# Heavy- and light-chain edits to an antibody Fv against cellulose synthase operon protein C

The target is cellulose synthase operon protein C from Gammaproteobacteria; the sequence may cover one domain of it.

Target sequence: MSARQDDSEAVGALGQAYSQRGDRARAVAQFEKALAMAPHSSSRDKWESLLKVNRYWLLIQQGDAALKANNLAQAERFYQQARAVDNTDSYAVLGLGGCGDGAQR

Starting antibody Fv, each chain numbered sequentially: VH: EVQLVESGGGLVQPGGSLRLSCATSGFNFDRDALSWVRQPPGKALEWLGFILSSRKGGTTEYSASVKGRFSISRDNSQSILYLQMNTLRAEDSATYYCARASRSRGSLDYWGQGTSVTVSS VL: DIVMTQSPSSLAVSAGEKVTMSCKSSQSFSGNGMGGLHLAWYQQKPGQSPKLLIYWAYIQASGVPDRFTGSGSGTDFTLTINGVQAEDLAVYYCKQRGLTITFGGGTKLELK

Computed backbone of the complex, before any changes:
Amino acid sequence: MSARQDDSEAVGALGQAYSQRGDRARAVAQFEKALAMAPHSSSRDKWESLLKVNRYWLLIQQGDAALKANNLAQAERFYQQARAVDNTDSYAVLGLGGCGDGAQR
Amino acid sequence: EVQLVESGGGLVQPGGSLRLSCATSGFNFDRDALSWVRQPPGKALEWLGFILSSRKGGTTEYSASVKGRFSISRDNSQSILYLQMNTLRAEDSATYYCARASRSRGSLDYWGQGTSVTVSS
Amino acid sequence: DIVMTQSPSSLAVSAGEKVTMSCKSSQSFSGNGMGGLHLAWYQQKPGQSPKLLIYWAYIQASGVPDRFTGSGSGTDFTLTINGVQAEDLAVYYCKQRGLTITFGGGTKLELK
């Protein structure tokens, strides 16, 4: 238990470092791993929050990449998924507006 | 180097108007949202509004305290953010800051040094 | 609009002490699981512009010393300074970001 707990804190700390660097995908992987290793950790609330935040921004990044590649339908799907994670942030609404206009044509 | 520099502050009478400018450099003005924030002397920070990236037509949102009196606009060719303040009141006296909301952090990561506005008869 | 309530309004401590300060939001983001997305902490030293300190409730901005940590969830968030130094004399603001932005009233840190 405590050896597994110590390992999970190291995994969580790596997730925070990836968050700081902007590596959303690696951050998500580390927080998922930490939560699986220690689902009752005192750090659980932090890891769950950072997991959702990195998932949100990963979806935004994927939408932005699809938009840059002129794949408007795919961009809209990513922004819609981001909005499902957090519907209070204007970045998802911003992206959907652009994709919505192009997709109707 | 990211820079934001406010200007246009000064003394104005109640009911008057004033336009503040925020000259920006060192980042892609088109990609980031920009905010105006004020701070009355000795008081807390108060967010006033933001303007989103220009590719979305510069969508704006305002705090309830200034909605209808203040408007935010941008000049992309000069990389300048504006705050038009109308129907000024004594409680609008403050230092006014512009700040960049980085898309990668979603937070106000760079701030200007501020410009002072005093509304007094 | 969401109200952000900070406490205490001021405190004075000796250098080297641990300091905690509270930020509470009038609405919970726990149902959406995104409370951390929208919470940031700012430091404003006397005569200076605010500086971003912590974003996403927990992540130190570039160049921020390790002694500054963010914690909390739901409606209750805390900034901790572990070993206060003289240069930490400032007012600290929490901020939420959703469709609009709201700052807390600030906590003034003084050194004895």

Both the structures and the binding effects below come from computation, not measurement, so read every effect as a prediction.

## 1. Heavy-chain S53F with light-chain Y58E/Q60N

Heavy-chain Ser53, in CDR-H2, had no steady contact with the target. In CDR-L2, light-chain Tyr58 packed on target Lys46 and Leu50, while the backbone of Gln60 hydrogen-bonded to target Gln20. The edits put a large aromatic at the first position, an acid at the second and a shorter amide at the third.

This mutant was predicted to impair binding severely, and the starting design stayed the best so far. The model reached no dependable docked arrangement, so there are no new contacts to read. One possible factor is that glutamate, though it could attract Lys46, gives up the aromatic surface that lay against Leu50.

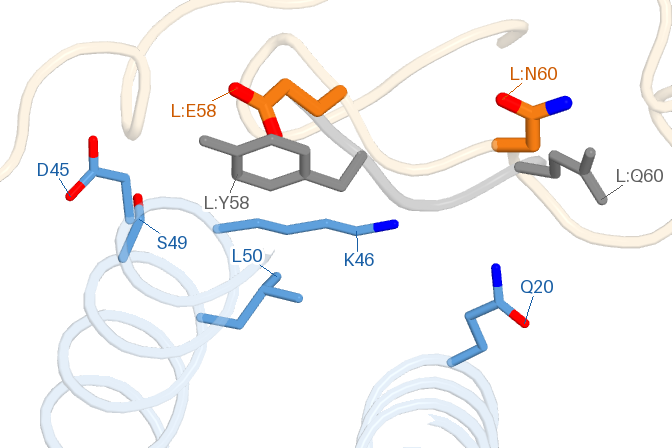
Close-up of light-chain Y58E and Q60N, with old side chains in gray, new ones in orange and target residues Gln20, Asp45, Lys46, Ser49 and Leu50 in blue. In every panel, a dashed line is a polar contact in that particular model; the discussion ignores those that don't recur across predictions.

## 2. Heavy-chain F50W/R103I with light-chain I59Y

Heavy-chain Phe50 (CDR-H2) made only slight contact with target Ser90. Heavy-chain Arg103 (CDR-H3) formed a salt bridge with target Asp64 and packed on Tyr91. Light-chain Ile59 (CDR-L2) packed on target Gln16, Ser19, Gln20 and Leu50.

The mutant underperformed the best design so far in silico by a wide margin, and its edits were dropped. Again the binder could not be placed with confidence. Isoleucine has no charge with which to hold Asp64, which may have contributed, but the three edits cannot be separated.

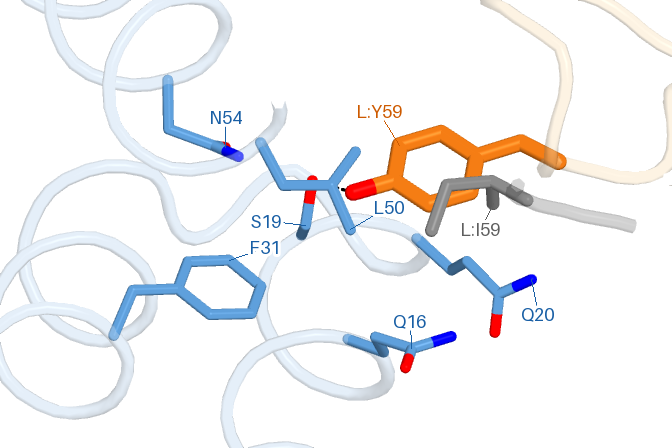
Close-up of light-chain I59Y with target residues Gln16, Ser19, Gln20, Phe31, Leu50 and Asn54.

## 3. Light-chain Y58P/G98P/L99F

Here Tyr58, on Lys46 and Leu50, was edited again, together with two CDR-L3 residues. Light-chain Gly98 only brushed target Thr88, and Leu99 paired with Thr88 backbone to backbone.

Binding was predicted to be much weaker, so the best design so far did not change. The pose shifted. Pro58 kept Leu50 but lost Lys46, Pro98 still only brushed Thr88, and Phe99 had no steady contact. Hydrogen bonds from light-chain Gly36 to Ser49 and from His38 to Thr88 also vanished. Proline restricts the backbone, so the two prolines may have disturbed their loops.

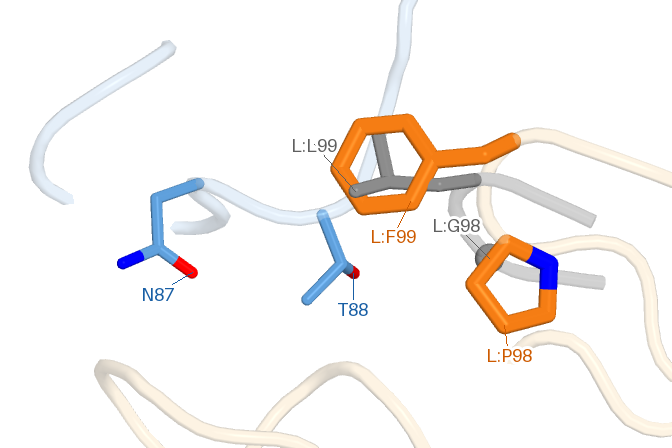
Close-up of light-chain L99F and G98P with target residues Asn87 and Thr88.

## 4. Heavy-chain S53D/R55Y with light-chain I59F

Neither heavy-chain Ser53 nor Arg55, both in CDR-H2, had a steady contact. Light-chain Ile59 was still sitting on Gln16, Ser19, Gln20 and Leu50.

This mutant was predicted to impair binding, though less drastically than the earlier ones, and it was not kept. Asp53 still touched nothing steadily, heavy-chain Tyr55 packed on target Leu67, and Phe59 kept all four of the isoleucine's contacts. The losses were in CDR-L1, where Gly36 no longer bonded to Ser49, nor His38 to Asp86 and Thr88. Those missing polar contacts may explain the result, but why these edits would cause them is unclear.

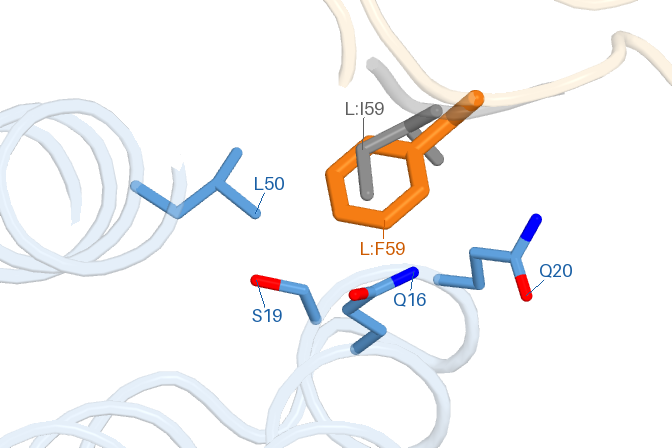
Close-up of light-chain I59F with target residues Gln16, Ser19, Gln20 and Leu50.

## 5. Heavy-chain K56F with light-chain G33S/L37A

Heavy-chain Lys56 (CDR-H2) lightly touched target Leu94, Gly95 and Gly98. In CDR-L1, light-chain Gly33 grazed Lys52, and Leu37 packed on target Val53, Tyr56, Trp57 and Asp86.

The mutant was predicted to improve binding, and all three edits were carried forward. Heavy-chain Phe56 now packed on Leu67 and Gly95. Ser33 made only slight contacts, and Ala37 kept Val53 alone, while the backbone of neighboring Met34 gained a hydrogen bond to Ser49. A nonpolar aromatic plausibly suits the leucine and glycine surface better than a charged lysine does, though the gain belongs to the three edits together.

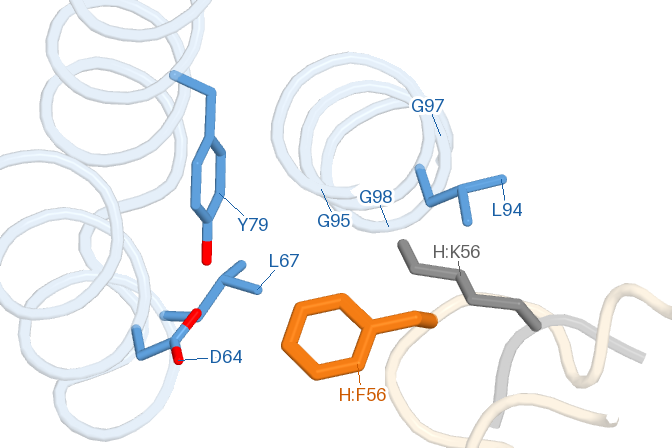
Close-up of heavy-chain K56F with target residues Asp64, Leu67, Tyr79, Leu94, Gly95, Gly97 and Gly98.

## 6. Heavy-chain F50R with light-chain N32L/Y58E

In the new best design, heavy-chain Phe50 packed on target Leu94. Light-chain Asn32 (CDR-L1) only grazed Lys52, and Tyr58 remained on Lys46 and Leu50.

The prediction was a severe loss of binding, and the edits were discarded. No trustworthy pose emerged. Arginine puts a charge where a nonpolar ring had met a leucine, and glutamate once more removes the tyrosine's ring; either could have hurt.

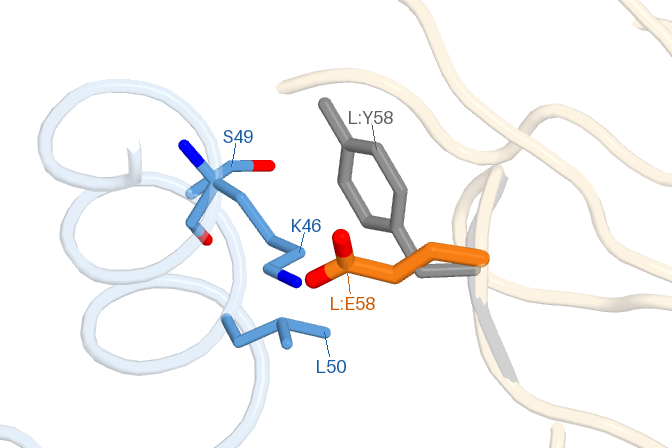
Close-up of light-chain Y58E, the mutant laid onto the earlier design's pose, with target residues Lys46, Ser49 and Leu50.

## 7. Heavy-chain S104K with light-chain N32D/S33T

The backbone of heavy-chain Ser104 (CDR-H3) hydrogen-bonded to target Arg24. Light-chain Asn32 and Ser33 had only slight contacts, the first with Lys52 and the second with Glu48, Ser49 and Lys52.

Predicted binding was essentially unchanged, and the best design so far was left as it was. Lys104 kept the bond to Arg24, as might be expected of a contact made by the backbone instead of the side chain. Thr33 touched what Ser33 had, Asp32 lost its slight contact, and the backbone of heavy-chain Ala101 gained a hydrogen bond to target Tyr91.

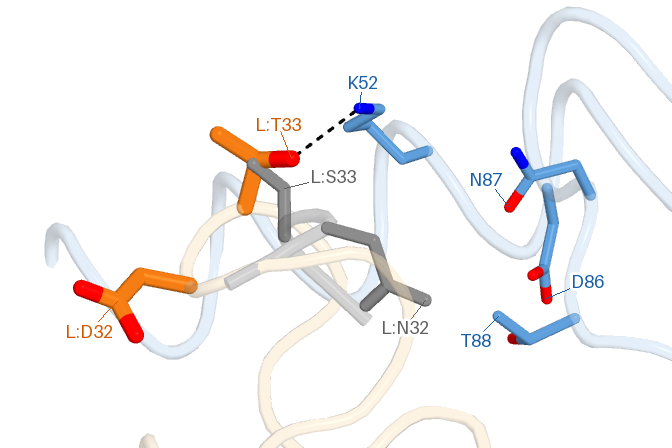
Close-up of light-chain S33T and N32D with target residues Lys52, Asp86, Asn87 and Thr88.

## 8. Heavy-chain S104H with light-chain M34L/Y58M

Heavy-chain Ser104 held Arg24 through its backbone. Light-chain Met34 (CDR-L1) packed on Lys52, Val53 and Asp86, and its backbone bonded to Ser49. Tyr58 was on Lys46 and Leu50 as before.

In silico this mutant fell far behind the best design so far and was set aside. The model gave no reliable placement. Methionine is nonpolar but not aromatic, so the loss of the ring at position 58 is a reasonable suspect, not an isolated cause.

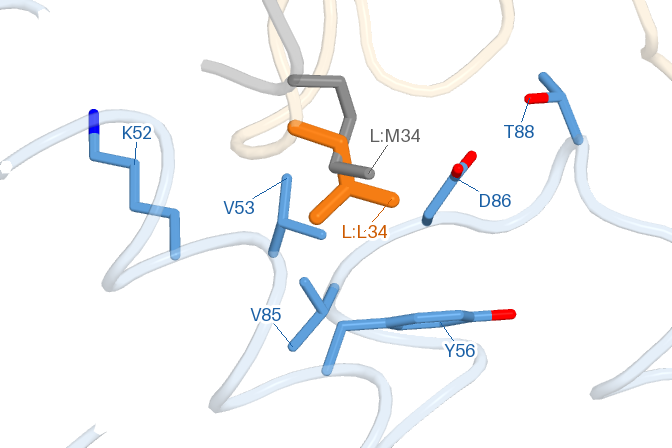
Close-up of light-chain M34L with target residues Lys52, Val53, Tyr56, Val85, Asp86 and Thr88.

## 9. Heavy-chain R55A with light-chain M34L/I59L

Heavy-chain Arg55 (CDR-H2) now packed on target Lys68. Light-chain Met34 had the contacts just described, and Ile59 those on Gln16, Ser19, Gln20 and Leu50.

The mutant was predicted to improve binding, and its three edits joined the best design so far. Ala55 made only faint contact with Leu67 and Gly98. Leu34 packed on Lys52, Val53, Tyr56 and Asp86, with a backbone hydrogen bond to Asp86. Leu59 kept all but Ser19. Elsewhere, Asn32 paired with Asn87 and Ser33 bonded to Thr88, while Gly36 lost Ser49 and Ala37 lost Val53. Removing an arginine from beside a lysine may have relieved repulsion between like charges, but no single edit can claim the gain.

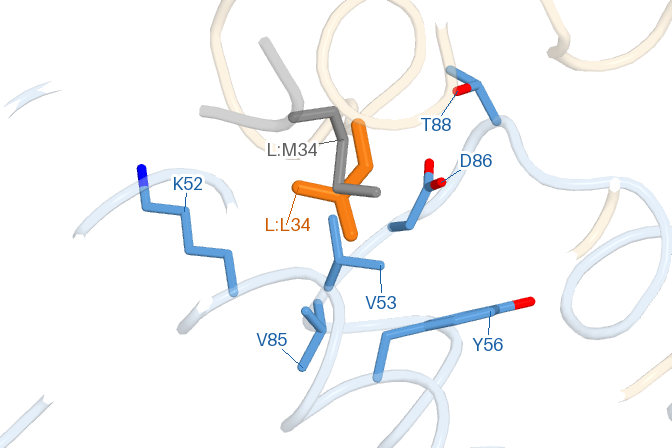
Close-up of light-chain M34L with target residues Lys52, Val53, Tyr56, Val85, Asp86 and Thr88.

## 10. Light-chain Y58G

This edit was made alone. Tyr58 in CDR-L2 packed on Lys46 and Leu50, and glycine removes its side chain entirely.

Predicted binding dropped sharply, and Tyr58 was kept. The model no longer found a confident arrangement. With nothing else altered, the result points to the tyrosine side chain itself, probably because its bulk fills the space over Lys46 and Leu50.

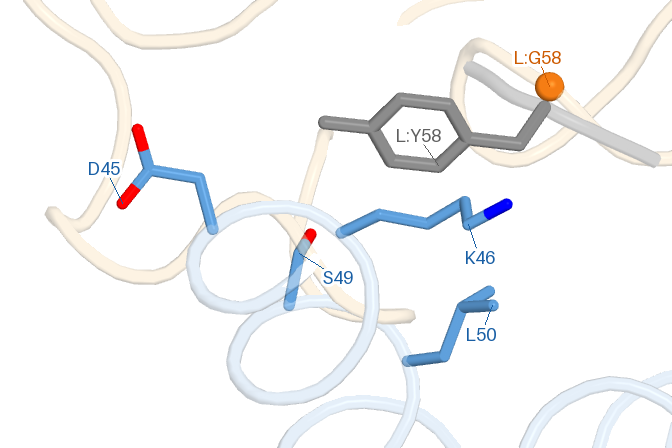
Close-up of light-chain Y58G, the mutant laid onto the earlier design's pose, with target residues Asp45, Lys46, Ser49 and Leu50.

## 11. Light-chain R97H/G98V/L99S

Three neighbors in CDR-L3 changed together. Arg97 packed on target Trp57 and formed a salt bridge with Asp89. Gly98 brushed Thr88, Asp89 and Ser90. Leu99 packed on Thr88 and paired with it backbone to backbone.

The mutant performed about as well as the best design so far in silico, and was not adopted. The pose shifted: His97 packed on Leu94 and Leu96, while Val98 and Ser99 made slight contacts only. Light-chain Leu34 gained packing on Tyr91, and the backbone of Ser33 a bond to Lys52. The new nonpolar contacts may have offset the lost salt bridge.

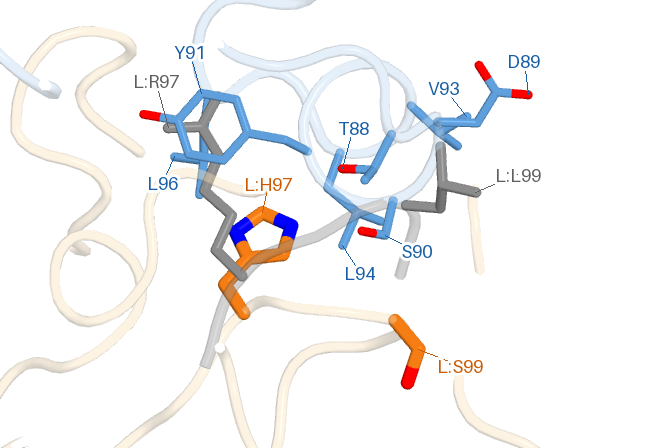
Close-up of light-chain R97H and L99S with target residues Thr88, Asp89, Ser90, Tyr91, Val93, Leu94 and Leu96.

## 12. Heavy-chain G57S/R103F with light-chain Y55K

Heavy-chain Gly57 (CDR-H2) had no steady contact. Heavy-chain Arg103 packed on Asp64 and Tyr91 and formed a salt bridge with Asp64. Light-chain Tyr55, a framework residue, lightly touched Ser19 and Gln20.

This mutant was predicted to impair binding greatly, so none of it was retained. Phe103 made only slight contacts with Trp57, Ile60, Gln61 and Asp64, while Ser57 and Lys55 had none that were steady. Phenylalanine cannot pair with the charge on Asp64, and the packing on Tyr91 went too; either loss may have mattered, as may the edit at Tyr55.

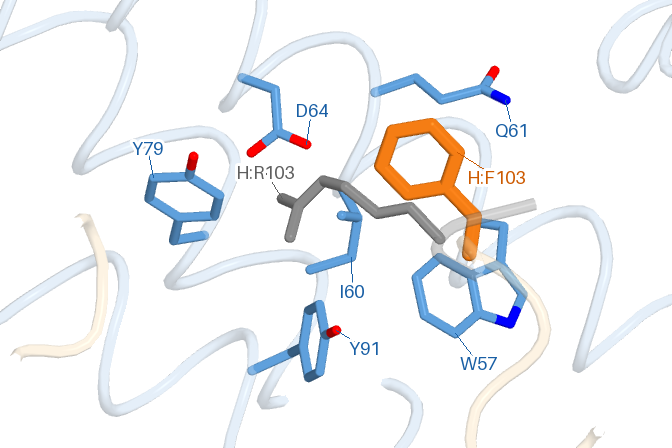
Close-up of heavy-chain R103F with target residues Trp57, Ile60, Gln61, Asp64, Tyr79 and Tyr91.

## 13. Heavy-chain G106Y

Heavy-chain Gly106, in CDR-H3, just brushed target Trp57. This single edit gave it a large aromatic side chain with a hydroxyl.

The mutant outperformed the best design so far in silico and replaced it. Tyr106 packed on Trp57 and hydrogen-bonded to it, and heavy-chain Ser104 also came to pack there. The pose shifted at some cost, as Arg103 lost its salt bridge with Asp64 and heavy-chain Leu52 its packing on Leu94. The likely reason for the gain is an aromatic meeting an aromatic where glycine had offered almost nothing.

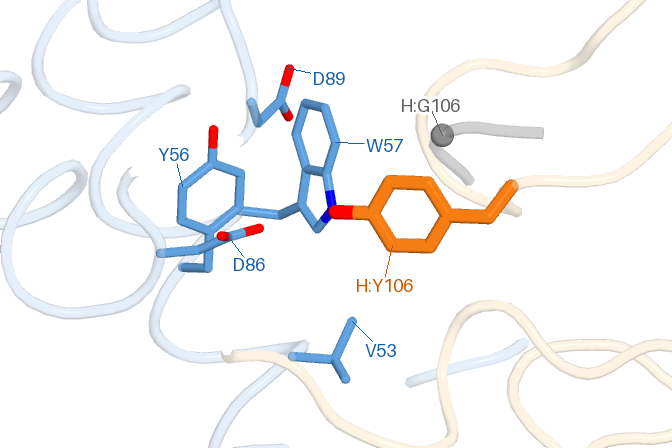
Close-up of heavy-chain G106Y with target residues Val53, Tyr56, Trp57, Asp86 and Asp89.

## 14. Light-chain G31P/W56M/Y58L

Light-chain Gly31 (CDR-L1) lightly touched Thr88. In CDR-L2, Trp56 packed on target Arg24, Leu50, Val53 and Asn54, beside Tyr58 on Lys46 and Leu50.

A large loss of binding was predicted, and the best design so far stood. No convincing pose was found. Two aromatic side chains gave way to smaller aliphatic ones, which probably cover this patch less well, although the proline may have played a part.

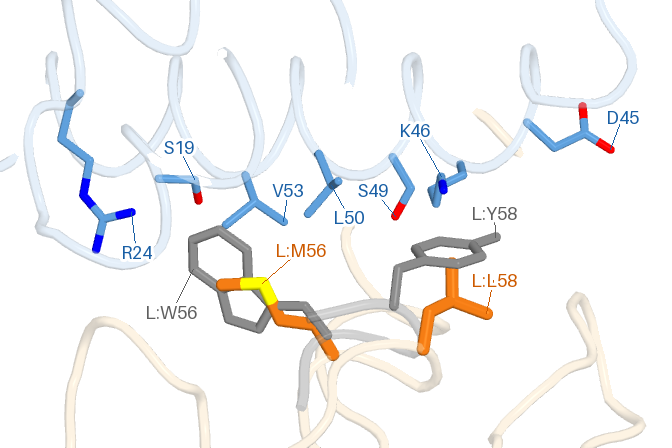
Close-up of light-chain W56M and Y58L with target residues Ser19, Arg24, Asp45, Lys46, Ser49, Leu50 and Val53.

## 15. Heavy-chain F56I with light-chain G31R/Y55H

Since the last accepted edit, heavy-chain Phe56 had packed on target Tyr91 and Leu94. Light-chain Gly31 and Tyr55 made slight contacts, with Thr88 and with Ser19 and Gln20 respectively.

The mutant was predicted to bind far less well and was rejected. Ile56 packed on Val93 and Leu94 but not Tyr91, and neither Arg31 nor His55 had a steady contact. In a shifted pose, Arg103 regained its salt bridge with Asp64, yet Tyr106 lost its hydrogen bond to Trp57 and light-chain Trp56 its packing on Leu50. The regained salt bridge evidently did not make up for the rest in the model.

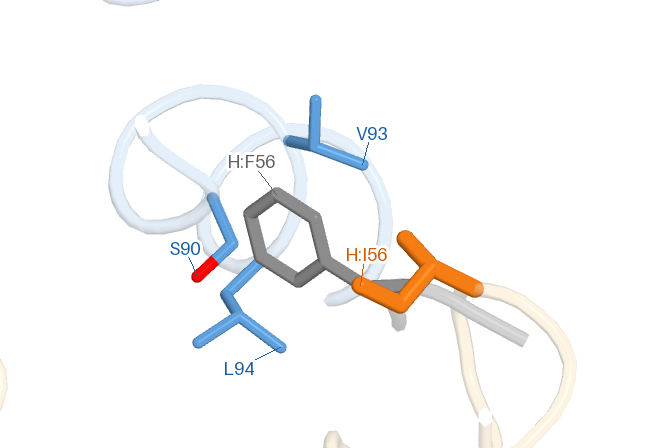
Close-up of heavy-chain F56I, the old binder laid onto the new pose, with target residues Ser90, Val93 and Leu94.

## 16. Heavy-chain A55L/F56H with light-chain Y55G

Heavy-chain Ala55 barely met Leu94, next to Phe56 on Tyr91 and Leu94. Light-chain Tyr55 still had its light touch on Ser19 and Gln20.

Predicted binding again fell a long way, and the edits were abandoned. Leu55 packed on Leu67 and His56 on Gly95, while Gly55 had no steady contact. The shifted pose also lost the Tyr106 hydrogen bond to Trp57 and the packing of light-chain Trp56 on Leu50. Histidine is more polar than phenylalanine and may suit this nonpolar surface less.

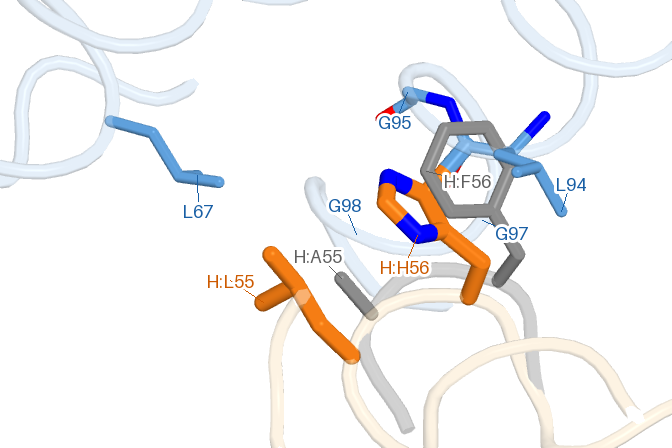
Close-up of heavy-chain F56H and A55L, the old binder laid onto the new pose, with target residues Leu67, Leu94, Gly95, Gly97 and Gly98.

## 17. Heavy-chain F56P/R103S with light-chain Y58L

Heavy-chain Phe56 packed on Tyr91 and Leu94, and Arg103 on Tyr91. Light-chain Tyr58 held its place on Lys46 and Leu50.

The mutant was predicted to impair binding severely, leaving the best design so far unchanged. The model could not settle on a pose. All three replacements are smaller than the originals, so lost contact surface is a plausible cause, with no way to divide the blame.

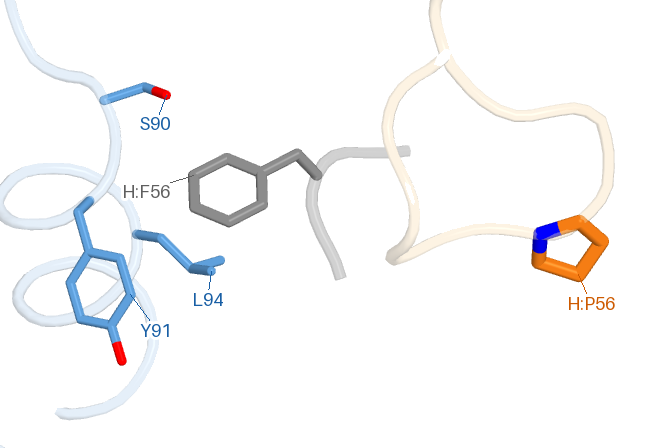
Close-up of heavy-chain F56P, the mutant laid onto the earlier design's pose, with target residues Ser90, Tyr91 and Leu94.

## The final design

The mutant from trial 13 finished as the overall best, and is predicted to bind far better than the start. It carries heavy-chain R55A/K56F/G106Y and light-chain G33S/M34L/L37A/I59L.

Final design: VH: EVQLVESGGGLVQPGGSLRLSCATSGFNFDRDALSWVRQPPGKALEWLGFILSSAFGGTTEYSASVKGRFSISRDNSQSILYLQMNTLRAEDSATYYCARASRSRYSLDYWGQGTSVTVSS VL: DIVMTQSPSSLAVSAGEKVTMSCKSSQSFSGNSLGGAHLAWYQQKPGQSPKLLIYWAYLQASGVPDRFTGSGSGTDFTLTINGVQAEDLAVYYCKQRGLTITFGGGTKLELK

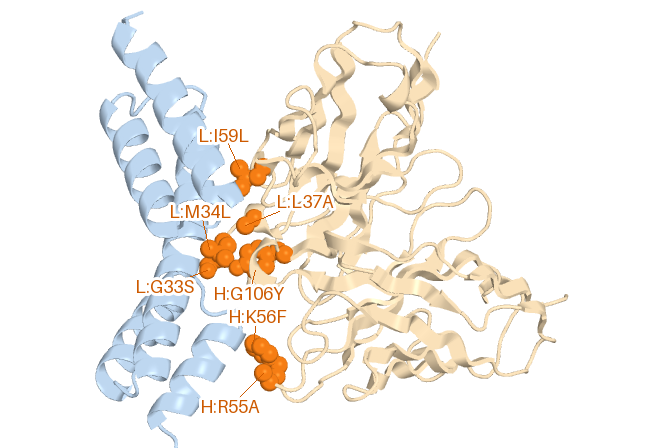
The whole final complex, with the target in pale blue, the binder in pale orange and the side chains that differ from the start as orange spheres.

## What this target wants from a binder

The predictions favor aromatic side chains at a few key positions. The firmest cases are the two edits tested alone: light-chain Tyr58 over Lys46 and Leu50, where glycine was very costly, and heavy-chain Tyr106 against Trp57, where tyrosine beat glycine. Glutamate, proline, methionine and leucine at position 58 also appeared only in losing mutants, though always with other edits.

Heavy-chain Phe56, near Tyr91 and Leu94, looks worth keeping, since isoleucine, histidine and proline all came with large predicted losses. Light-chain Trp56 probably matters too, on the strength of one mixed mutant. Heavy-chain Arg103 is best left alone, although its salt bridge with Asp64 seems dispensable, because the final design lacks it. Light-chain positions 34 and 59 accept leucine.

Other places look more forgiving. Heavy-chain 104 tolerated lysine, light-chain 32 and 33 tolerated small changes, and CDR-L3 97 to 99 tolerated one full replacement, though not the earlier mutant that included P98 and F99.

The predictions advise against shrinking the CDR-L2 aromatics, placing a charge at heavy-chain 50, or editing light-chain Tyr55, whose three replacements all sat in losing mutants. Except for the two single edits, these lessons come from combinations and deserve testing one at a time.